Designing a two-helix binder for a cytochrome c surface

The target is a cytochrome c from Pseudomonadota, a member of a family of heme proteins that carry electrons. The site is built mostly from helices, and its chemistry is mixed. Greasy leucines, methionines and a valine lie among histidines, a tyrosine, and polar threonines, asparagines and glutamines, with arginines and aspartates close by. A binder has to cover the greasy parts with side chains that fit, yet still offer partners to the polar and charged groups around them.

The target's sequence: MEPCGQTRGMGQGREMDFGQNSSNNQTPIADDTREFVKMPEMARKIMRKRMLNNLMALNQIHGLLADGKLKDAADIAETQIGNRRIDGGTGKGPSQFMPIGMRQMAMSMHKSVNEFARIARTGETTKAYTALQTITSVCVACHLSYRTQ

The binder is a 65-residue miniprotein whose two helices both face the target. Its starting sequence: MSWDEEFARLMMAMQMLHQAFQDFLRRSDRDDDDDDDDDDRERRILRMFHRAFRDLLMKMIRILR

This is the structural model for those sequences.
Amino acid sequence: MEPCGQTRGMGQGREMDFGQNSSNNQTPIADDTREFVKMPEMARKIMRKRMLNNLMALNQIHGLLADGKLKDAADIAETQIGNRRIDGGTGKGPSQFMPIGMRQMAMSMHKSVNEFARIARTGETTKAYTALQTITSVCVACHLSYRTQ
Amino acid sequence: MSWDEEFARLMMAMQMLHQAFQDFLRRSDRDDDDDDDDDDRERRILRMFHRAFRDLLMKMIRILR
Repeated sequence: MEPCGQTRGMGQGREMDFGQNSSNNQTPIADDTREFVKMPEMARKIMRKRMLNNLMALNQIHGLLADGKLKDAADIAETQIGNRRIDGGTGKGPSQFMPIGMRQMAMSMHKSVNEFARIARTGETTKAYTALQTITSVCVACHLSYRTQ
Repeated sequence: MSWDEEFARLMMAMQMLHQAFQDFLRRSDRDDDDDDDDDDRERRILRMFHRAFRDLLMKMIRILR
């Protein structure tokens, strides 16, 4: 979705309004280029709680991998992230407000978690860390692309 | 500085740590000398990366709370 009307402060005559984003005036909060995703407050609270749970699971996974407990790490990944869909799969929660690109990133996260769990169960420690970084990369991409507030 | 800005900076730091970690893993794969001290050093470095990932994750957790 384009930022309709907003970016074009009407100064015009100057294609450089996008160049203006680099030179025109500094908006007080020009650091936020993420797409705003409008959600009701209850949906935002559910999303925040899920994001907290995902971060806590990632923290546990890092600890288990450091202790050489790859099967336990795979179990945490699957039970806390891979098998826990937002909305419980009902479609009546936060996912109904997510743009398609954001939903696609959520699916990629579940796919990368399942791949991590598969690899971790093989005992291949280095490959498991590489697969874990794929999960983290999806987290980064989504959080650098979207905001809910 | 807003919560969202600090969170984004921590995500960027996570991405940089991610790259450094992959570089470390690639080097470890090429050095397959069976030296016990090398194995202990590798585990120690893995734990250092691990703590760094955990520290970043805990900071992000605090921001979301």

On the first helix, Phe7, Met11, Met14, Phe21 and Leu25 run along the target's C-terminal helix, from His143 back to Thr126. On the second, Phe53, Leu57, Met60, Ile61 and Leu64 cover the target's Leu52, Leu55, Leu58 and His62. Asp4 forms a salt bridge with the target's Arg34. The structures here, and every effect on binding, are computed by a structure prediction model; none was measured at the bench.

The first step puts valine in place of Gln22 and lysine in place of Arg26, both on the first helix. Gln22 lies against the target's Gln133, while Arg26 has no steady contact. The pair is predicted to bind better, and becomes the running best. Val22 now rests on the target's Tyr129 and Thr130, and Lys26 only grazes Thr126 and Thr130. A nonpolar side chain probably suits the tyrosine ring better than an amide does, though the two mutations were not separated.

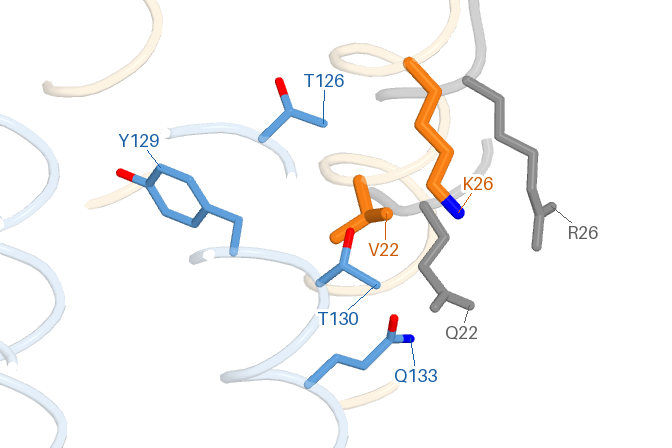
Valine in place of Gln22 and lysine in place of Arg26, with the target's Thr126, Tyr129, Thr130 and Gln133; old side chains are gray, new ones orange and target residues blue. Here and below, any dashes link polar atoms that lie close in one sampled model; the text counts only contacts that most of the models share.

Next, serine in place of Gln15 is combined with alanine in place of Arg47. Gln15 hydrogen-bonds to the target's Ser137 and leans on Val140; Arg47, on the second helix, holds a salt bridge with the target's Asp67. Predicted affinity falls, so the running best stays. Ser15 keeps only Val140, and Ala47 touches nothing steadily. Losing a charge pair is a plausible cause, but the shorter residue 15 may share the blame.

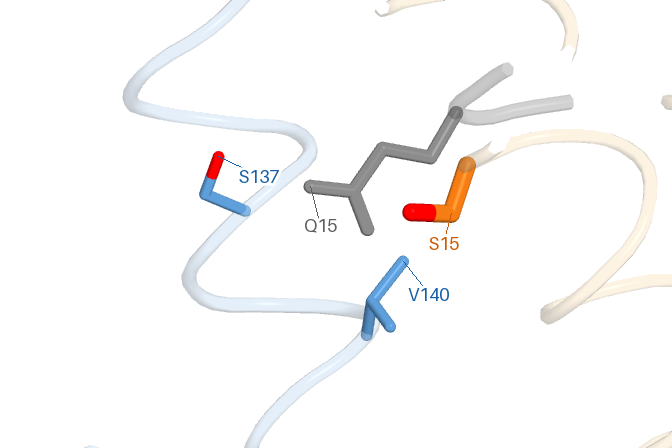
Serine in place of Gln15, beside the target's Ser137 and Val140.

The third step changes three leucines: phenylalanine in place of Leu25, alanine in place of Leu46 and alanine in place of Leu64. Leu25 packs on the target's Thr126 and Tyr129, Leu46 on Ala66 and Tyr129, and Leu64 on Arg48, Met51 and Leu52. This version is predicted to bind worse and is dropped. Phe25 and Ala46 both lose Tyr129, and Ala64 makes only marginal contact with Arg48 and Leu52. The likely reason is lost greasy surface, with no way to say which position matters most.

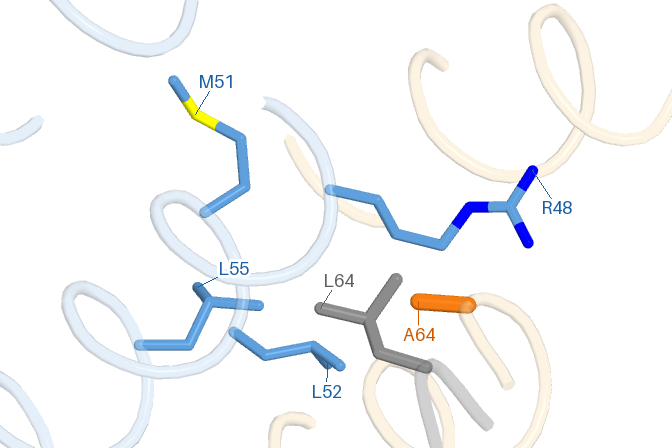
Alanine in place of Leu64, near the target's Arg48, Met51, Leu52 and Leu55.

Now histidine goes in place of Phe49 and alanine in place of Leu57, both on the second helix. Phe49 has no steady partner, whereas Leu57 packs on the target's Leu58 and Asn59. Predicted affinity rises, and the double mutant is carried forward. His49 settles against the target's Tyr129, a reasonable match of two aromatic rings. Ala57 makes no steady contact, but the binder's Phe53 picks up Leu58. Which mutation helps is not resolved.

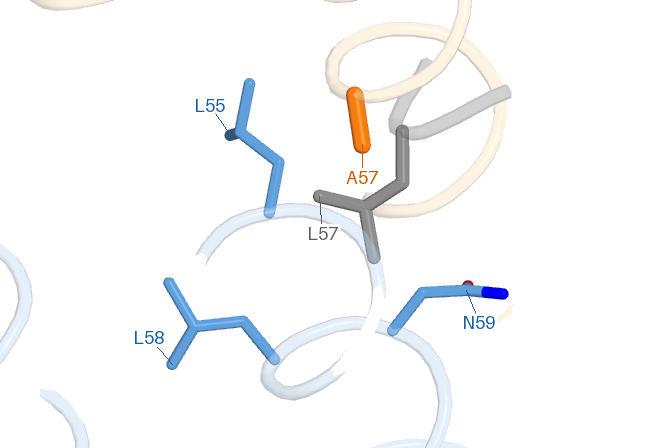
Alanine in place of Leu57, with the target's Leu55, Leu58 and Asn59.

A single mutation follows: leucine in place of Ala8, near the start of the first helix. Ala8 has no steady contact with the target. The change is predicted to bind better, and it becomes the running best. Leu8 reaches the target's His143 and Leu144, and since nothing else was altered, the gain belongs to this position. The larger greasy side chain probably covers surface that alanine leaves open.

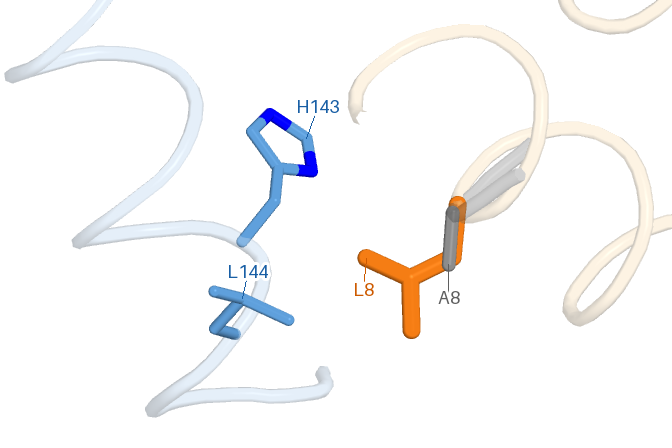
Leucine in place of Ala8, against the target's His143 and Leu144.

The sixth step returns to position 15, with aspartate in place of Gln15. The glutamine hydrogen-bonds to the target's Thr136 and Ser137 and packs on the latter. Predicted affinity hardly moves, and the running best is kept. Asp15 gives up those hydrogen bonds and lies against the target's Val140 instead, while the binder's Gln19 loses its hydrogen bond to Gln133. The contacts alone don't explain why this costs so little.

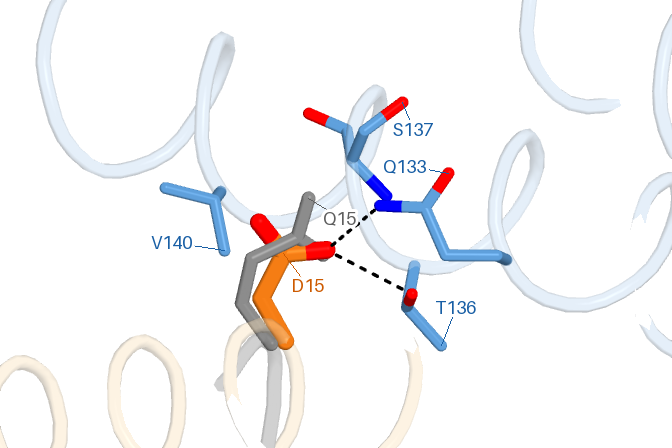
Aspartate in place of Gln15, with the target's Gln133, Thr136, Ser137 and Val140.

In the next step, isoleucine takes the place of Met12 and alanine the place of Phe53. Met12 makes only light contact with the target's Val140 and Leu144; Phe53 packs on Leu58, Asn59 and His62. The double mutant is predicted to bind far worse, and is set aside. Ile12 touches the same two residues as lightly as before, but Ala53 keeps only His62, and the binder's His50 loses its hydrogen bonds to Asn59. Removing a large aromatic side chain from a greasy contact is the likelier cause, though the pair was tested together.

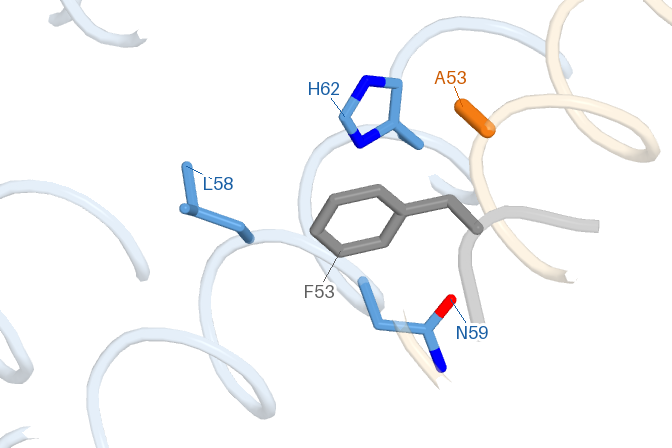
Alanine in place of Phe53, with the target's Leu58, Asn59 and His62.

Step eight combines isoleucine in place of Met12, glutamate in place of His18 and methionine in place of Ile61. Met12 is again a light contact. His18 hydrogen-bonds to the target's His62 and Thr136, and Ile61 packs on Leu52 and Leu55. The triple mutant is predicted to bind better and becomes the running best. Ile12 now packs on the target's Leu144, Glu18 keeps the hydrogen bond to His62, and Met61 adds Met56 to its contacts. An acidic group is a sensible partner for a histidine, but the gain can't be assigned to any one of the three.

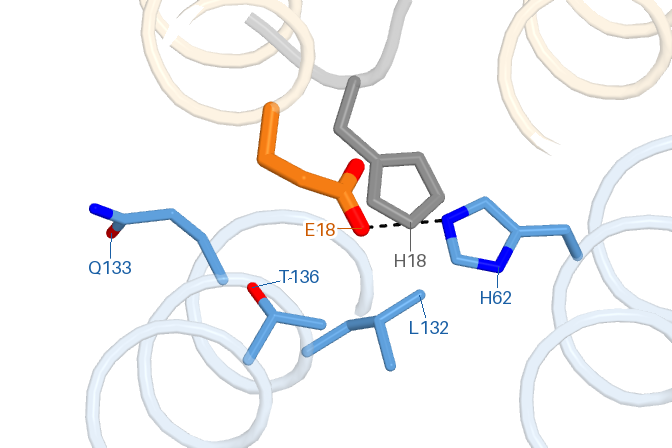
Glutamate in place of His18, near the target's His62, Leu132, Gln133 and Thr136.

Then come leucine in place of Met11, aspartate in place of Gln15 and isoleucine in place of Ala57. Met11 packs on the target's Cys139, Val140 and His143, Gln15 now packs on Val140, and Ala57 just grazes Leu55. Predicted affinity stays about level, so nothing is carried forward. Leu11 holds the same three residues, Asp15 hydrogen-bonds to Gln133, Thr136 and the backbone of Ser137, and Ile57 packs on Leu55. The added contacts bring no visible benefit, and they don't show why.

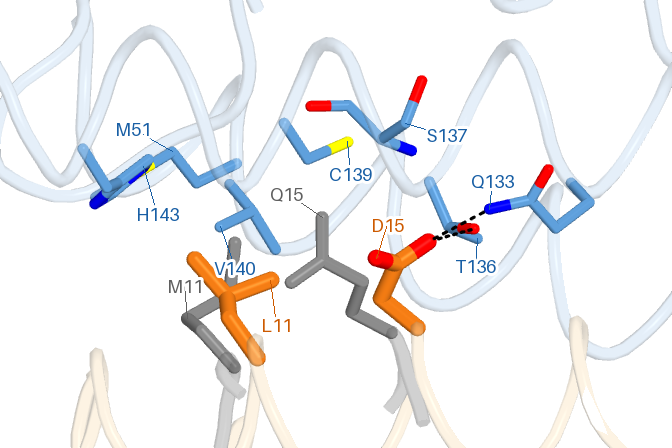
Leucine in place of Met11 and aspartate in place of Gln15, with the target's Met51, Gln133, Thr136, Ser137, Cys139, Val140 and His143.

Aspartate in place of Gln15 is next tried alone on the running best, where the glutamine packs on the target's Val140. The result is again about the same, and the glutamine stays. Asp15 forms the same hydrogen bonds as in the previous step, to Gln133, Thr136 and the backbone of Ser137. Perhaps what they add is offset by the cost of stripping water from a charged group.

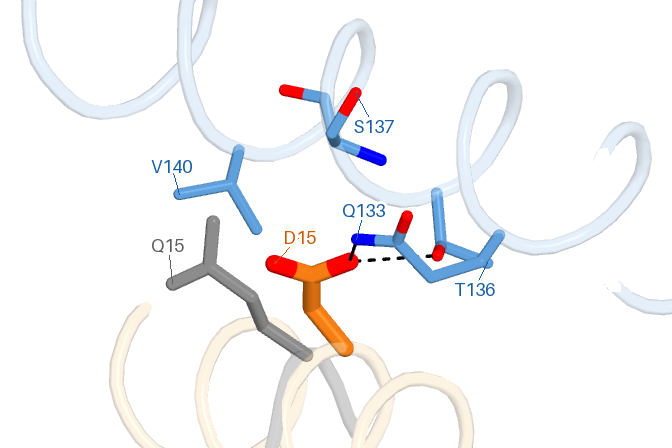
Aspartate in place of Gln15 alone, beside the target's Gln133, Thr136, Ser137 and Val140.

On the second helix, histidine replaces Arg54, which packs on the target's Asn59. There is no real change in predicted affinity, and the arginine remains. His54 packs on the same asparagine, so the contact seems not to depend on arginine's length or full charge.

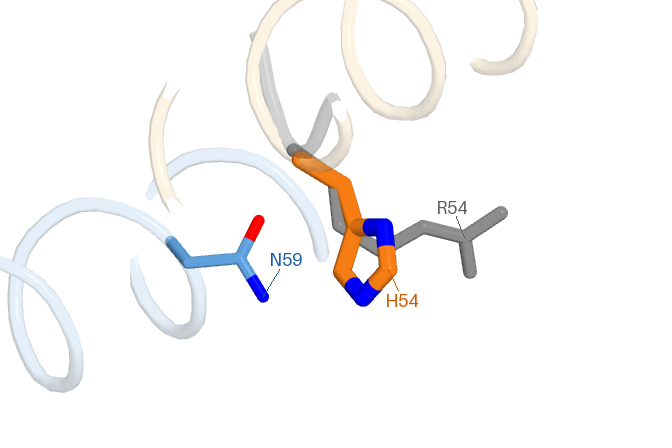
Histidine in place of Arg54, next to the target's Asn59.

The following step pairs leucine in place of Met14 with aspartate in place of Gln15. Met14 packs on the target's Thr136, and Gln15 on Val140. Predicted binding comes out level with the running best, which stands. Leu14 only skims the target's Leu55, while Asp15 makes its familiar hydrogen bonds. The whole binder also shifts: its Trp3 now packs on Arg48 and Leu52, and Asp4 trades its salt bridge with Arg34 for one with Arg48. With so much moving, the contacts can't say what balances what.

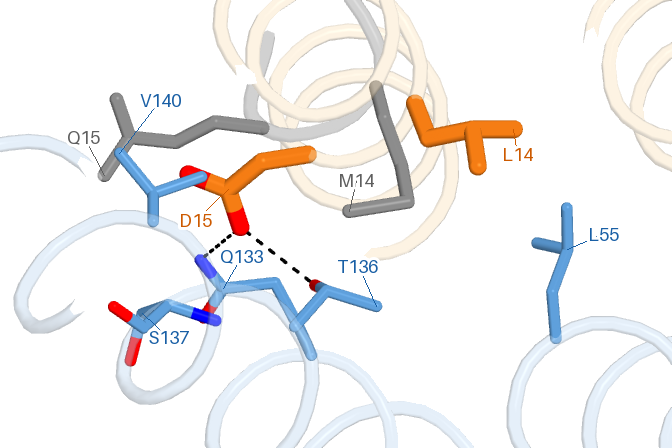
Leucine in place of Met14 and aspartate in place of Gln15, with the target's Leu55, Gln133, Thr136, Ser137 and Val140.

Three mutations come next: histidine in place of Gln19, methionine in place of Leu46 and arginine in place of Met60. Gln19 hydrogen-bonds to the target's Gln133, Leu46 packs on Ala66 and Tyr129, and Met60 packs on Leu55. Predicted affinity is essentially unchanged, and the running best holds. His19 and Met46 keep their predecessors' contacts, but Arg60 has no steady one. The binder shifts here too, with Asp4 again moving to the target's Arg48. Methionine is close to leucine in size and greasiness, which fits the contacts kept at position 46.

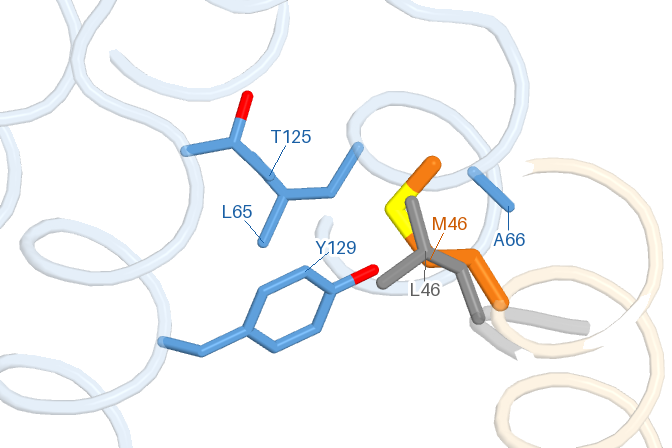
Methionine in place of Leu46, near the target's Leu65, Ala66, Thr125 and Tyr129.

Leucine in place of Met11 returns, now with arginine in place of His50. Met11 packs on the target's Cys139, Val140 and His143; His50 hydrogen-bonds to both the side chain and backbone of Asn59 and packs on His62 and Gly63. The pair is predicted to bind about as well as the running best, and is not adopted. Leu11 keeps its three neighbors, and Arg50 keeps both hydrogen bonds while also reaching Ala66. Either polar side chain appears able to serve Asn59.

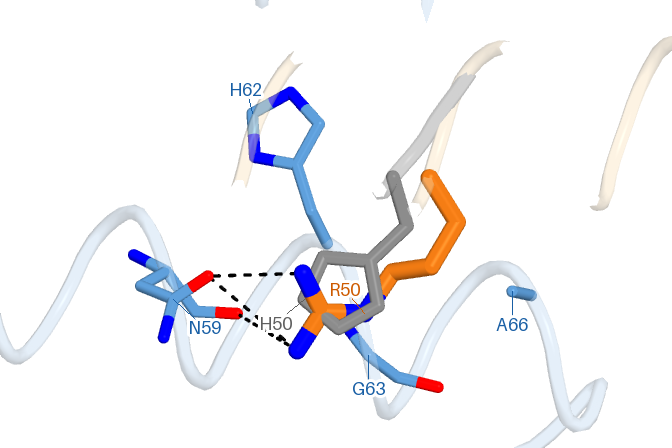
Arginine in place of His50, with the target's Asn59, His62, Gly63 and Ala66.

Position 53 comes up again, with glycine in place of Phe53 and methionine in place of Arg65. Phe53 packs on the target's Leu58, Asn59 and His62, and Arg65, at the binder's C-terminal end, packs on Leu52. Predicted affinity falls sharply, and the mutant is discarded. The model no longer places the binder on the site with any confidence, so there are no new contacts to read. Glycine has no side chain to fill the aromatic ring's place and also tends to loosen helices, a likely cause, though Met65 was never tested alone.

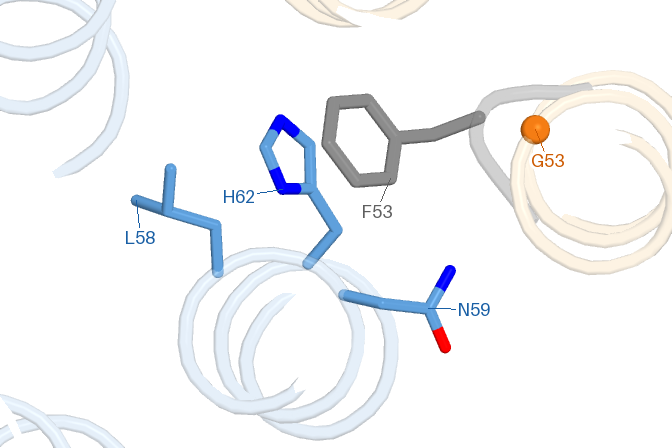
Glycine in place of Phe53, with the target's Leu58, Asn59 and His62.

Another triple has glutamine in place of Glu5, leucine in place of Met11 and arginine in place of Lys26. Glu5 has no steady contact, Met11 sits on its usual three residues, and Lys26 grazes the target's Thr126 and Thr130. Predicted binding is about the same, and the running best is unchanged. Gln5 lightly touches Arg34, while Leu11 and Arg26 repeat the old contacts. Swaps this close in size or charge could well be neutral.

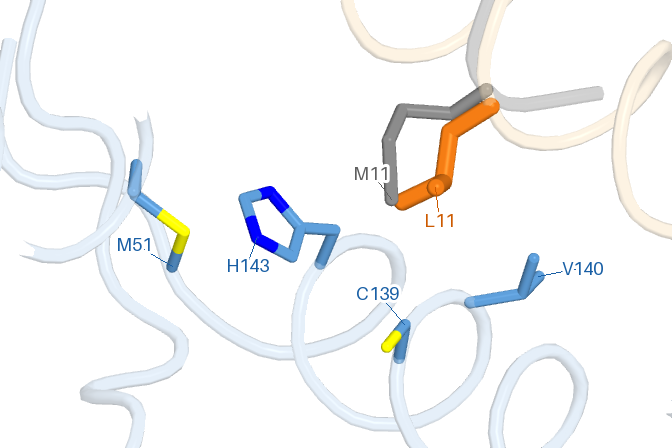
Leucine in place of Met11, with the target's Met51, Cys139, Val140 and His143.

Histidine in place of Arg54 is then joined by glutamine in place of Arg65. The two arginines pack on the target's Asn59 and Leu52 respectively. Predicted affinity again barely differs, and neither mutation is kept. His54 and Gln65 hold the same partners, although the backbone of the binder's Leu64 loses its hydrogen bond to Arg48. Neither contact seems to need arginine's charge.

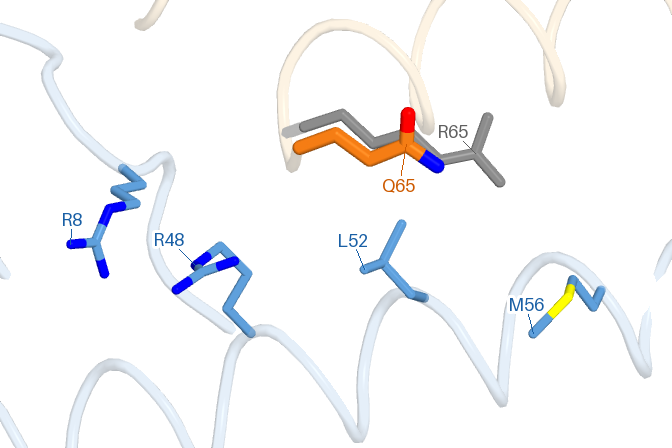
Glutamine in place of Arg65, near the target's Arg8, Arg48, Leu52 and Met56.

The overall best is therefore the design from step eight, predicted to bind far better than the start. It carries Leu8, Ile12, Glu18, Val22, Lys26, His49, Ala57 and Met61. Its sequence: MSWDEEFLRLMIAMQMLEQAFVDFLKRSDRDDDDDDDDDDRERRILRMHHRAFRDLAMKMMRILR

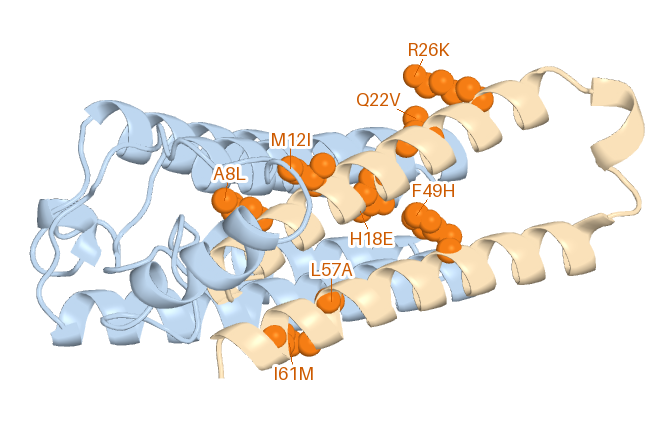
The whole final complex, with the target in pale blue, the binder in pale orange and the side chains that differ from the start as orange spheres.

What does this target want from a binder? Above all, the predictions favor a large aromatic side chain at position 53, over the target's Leu58, Asn59 and His62. Both attempts to shrink it came out far worse, each with a second mutation alongside. Leucine at position 8 is the clearest single gain, covering His143 and Leu144. Position 11 wants a greasy side chain, and methionine and leucine look interchangeable there. Valine at 22, histidine at 49, and the trio of isoleucine at 12, glutamate at 18 and methionine at 61 all arrived in successful combinations, so their separate worth is unproven.

The predictions also favor keeping leucines at 25 and 64, a leucine or methionine at 46, and Arg47 opposite the target's Asp67, though each of these rests on grouped mutations. Elsewhere there is freedom: position 15 accepts glutamine or aspartate, 54 accepts arginine or histidine, and 50 probably accepts histidine or arginine. What to avoid is trimming the greasy side chains that cover the target's leucines, or assuming that every added contact pays. Alanine at 57 sits in the best design, and isoleucine there gained a contact without a predicted benefit.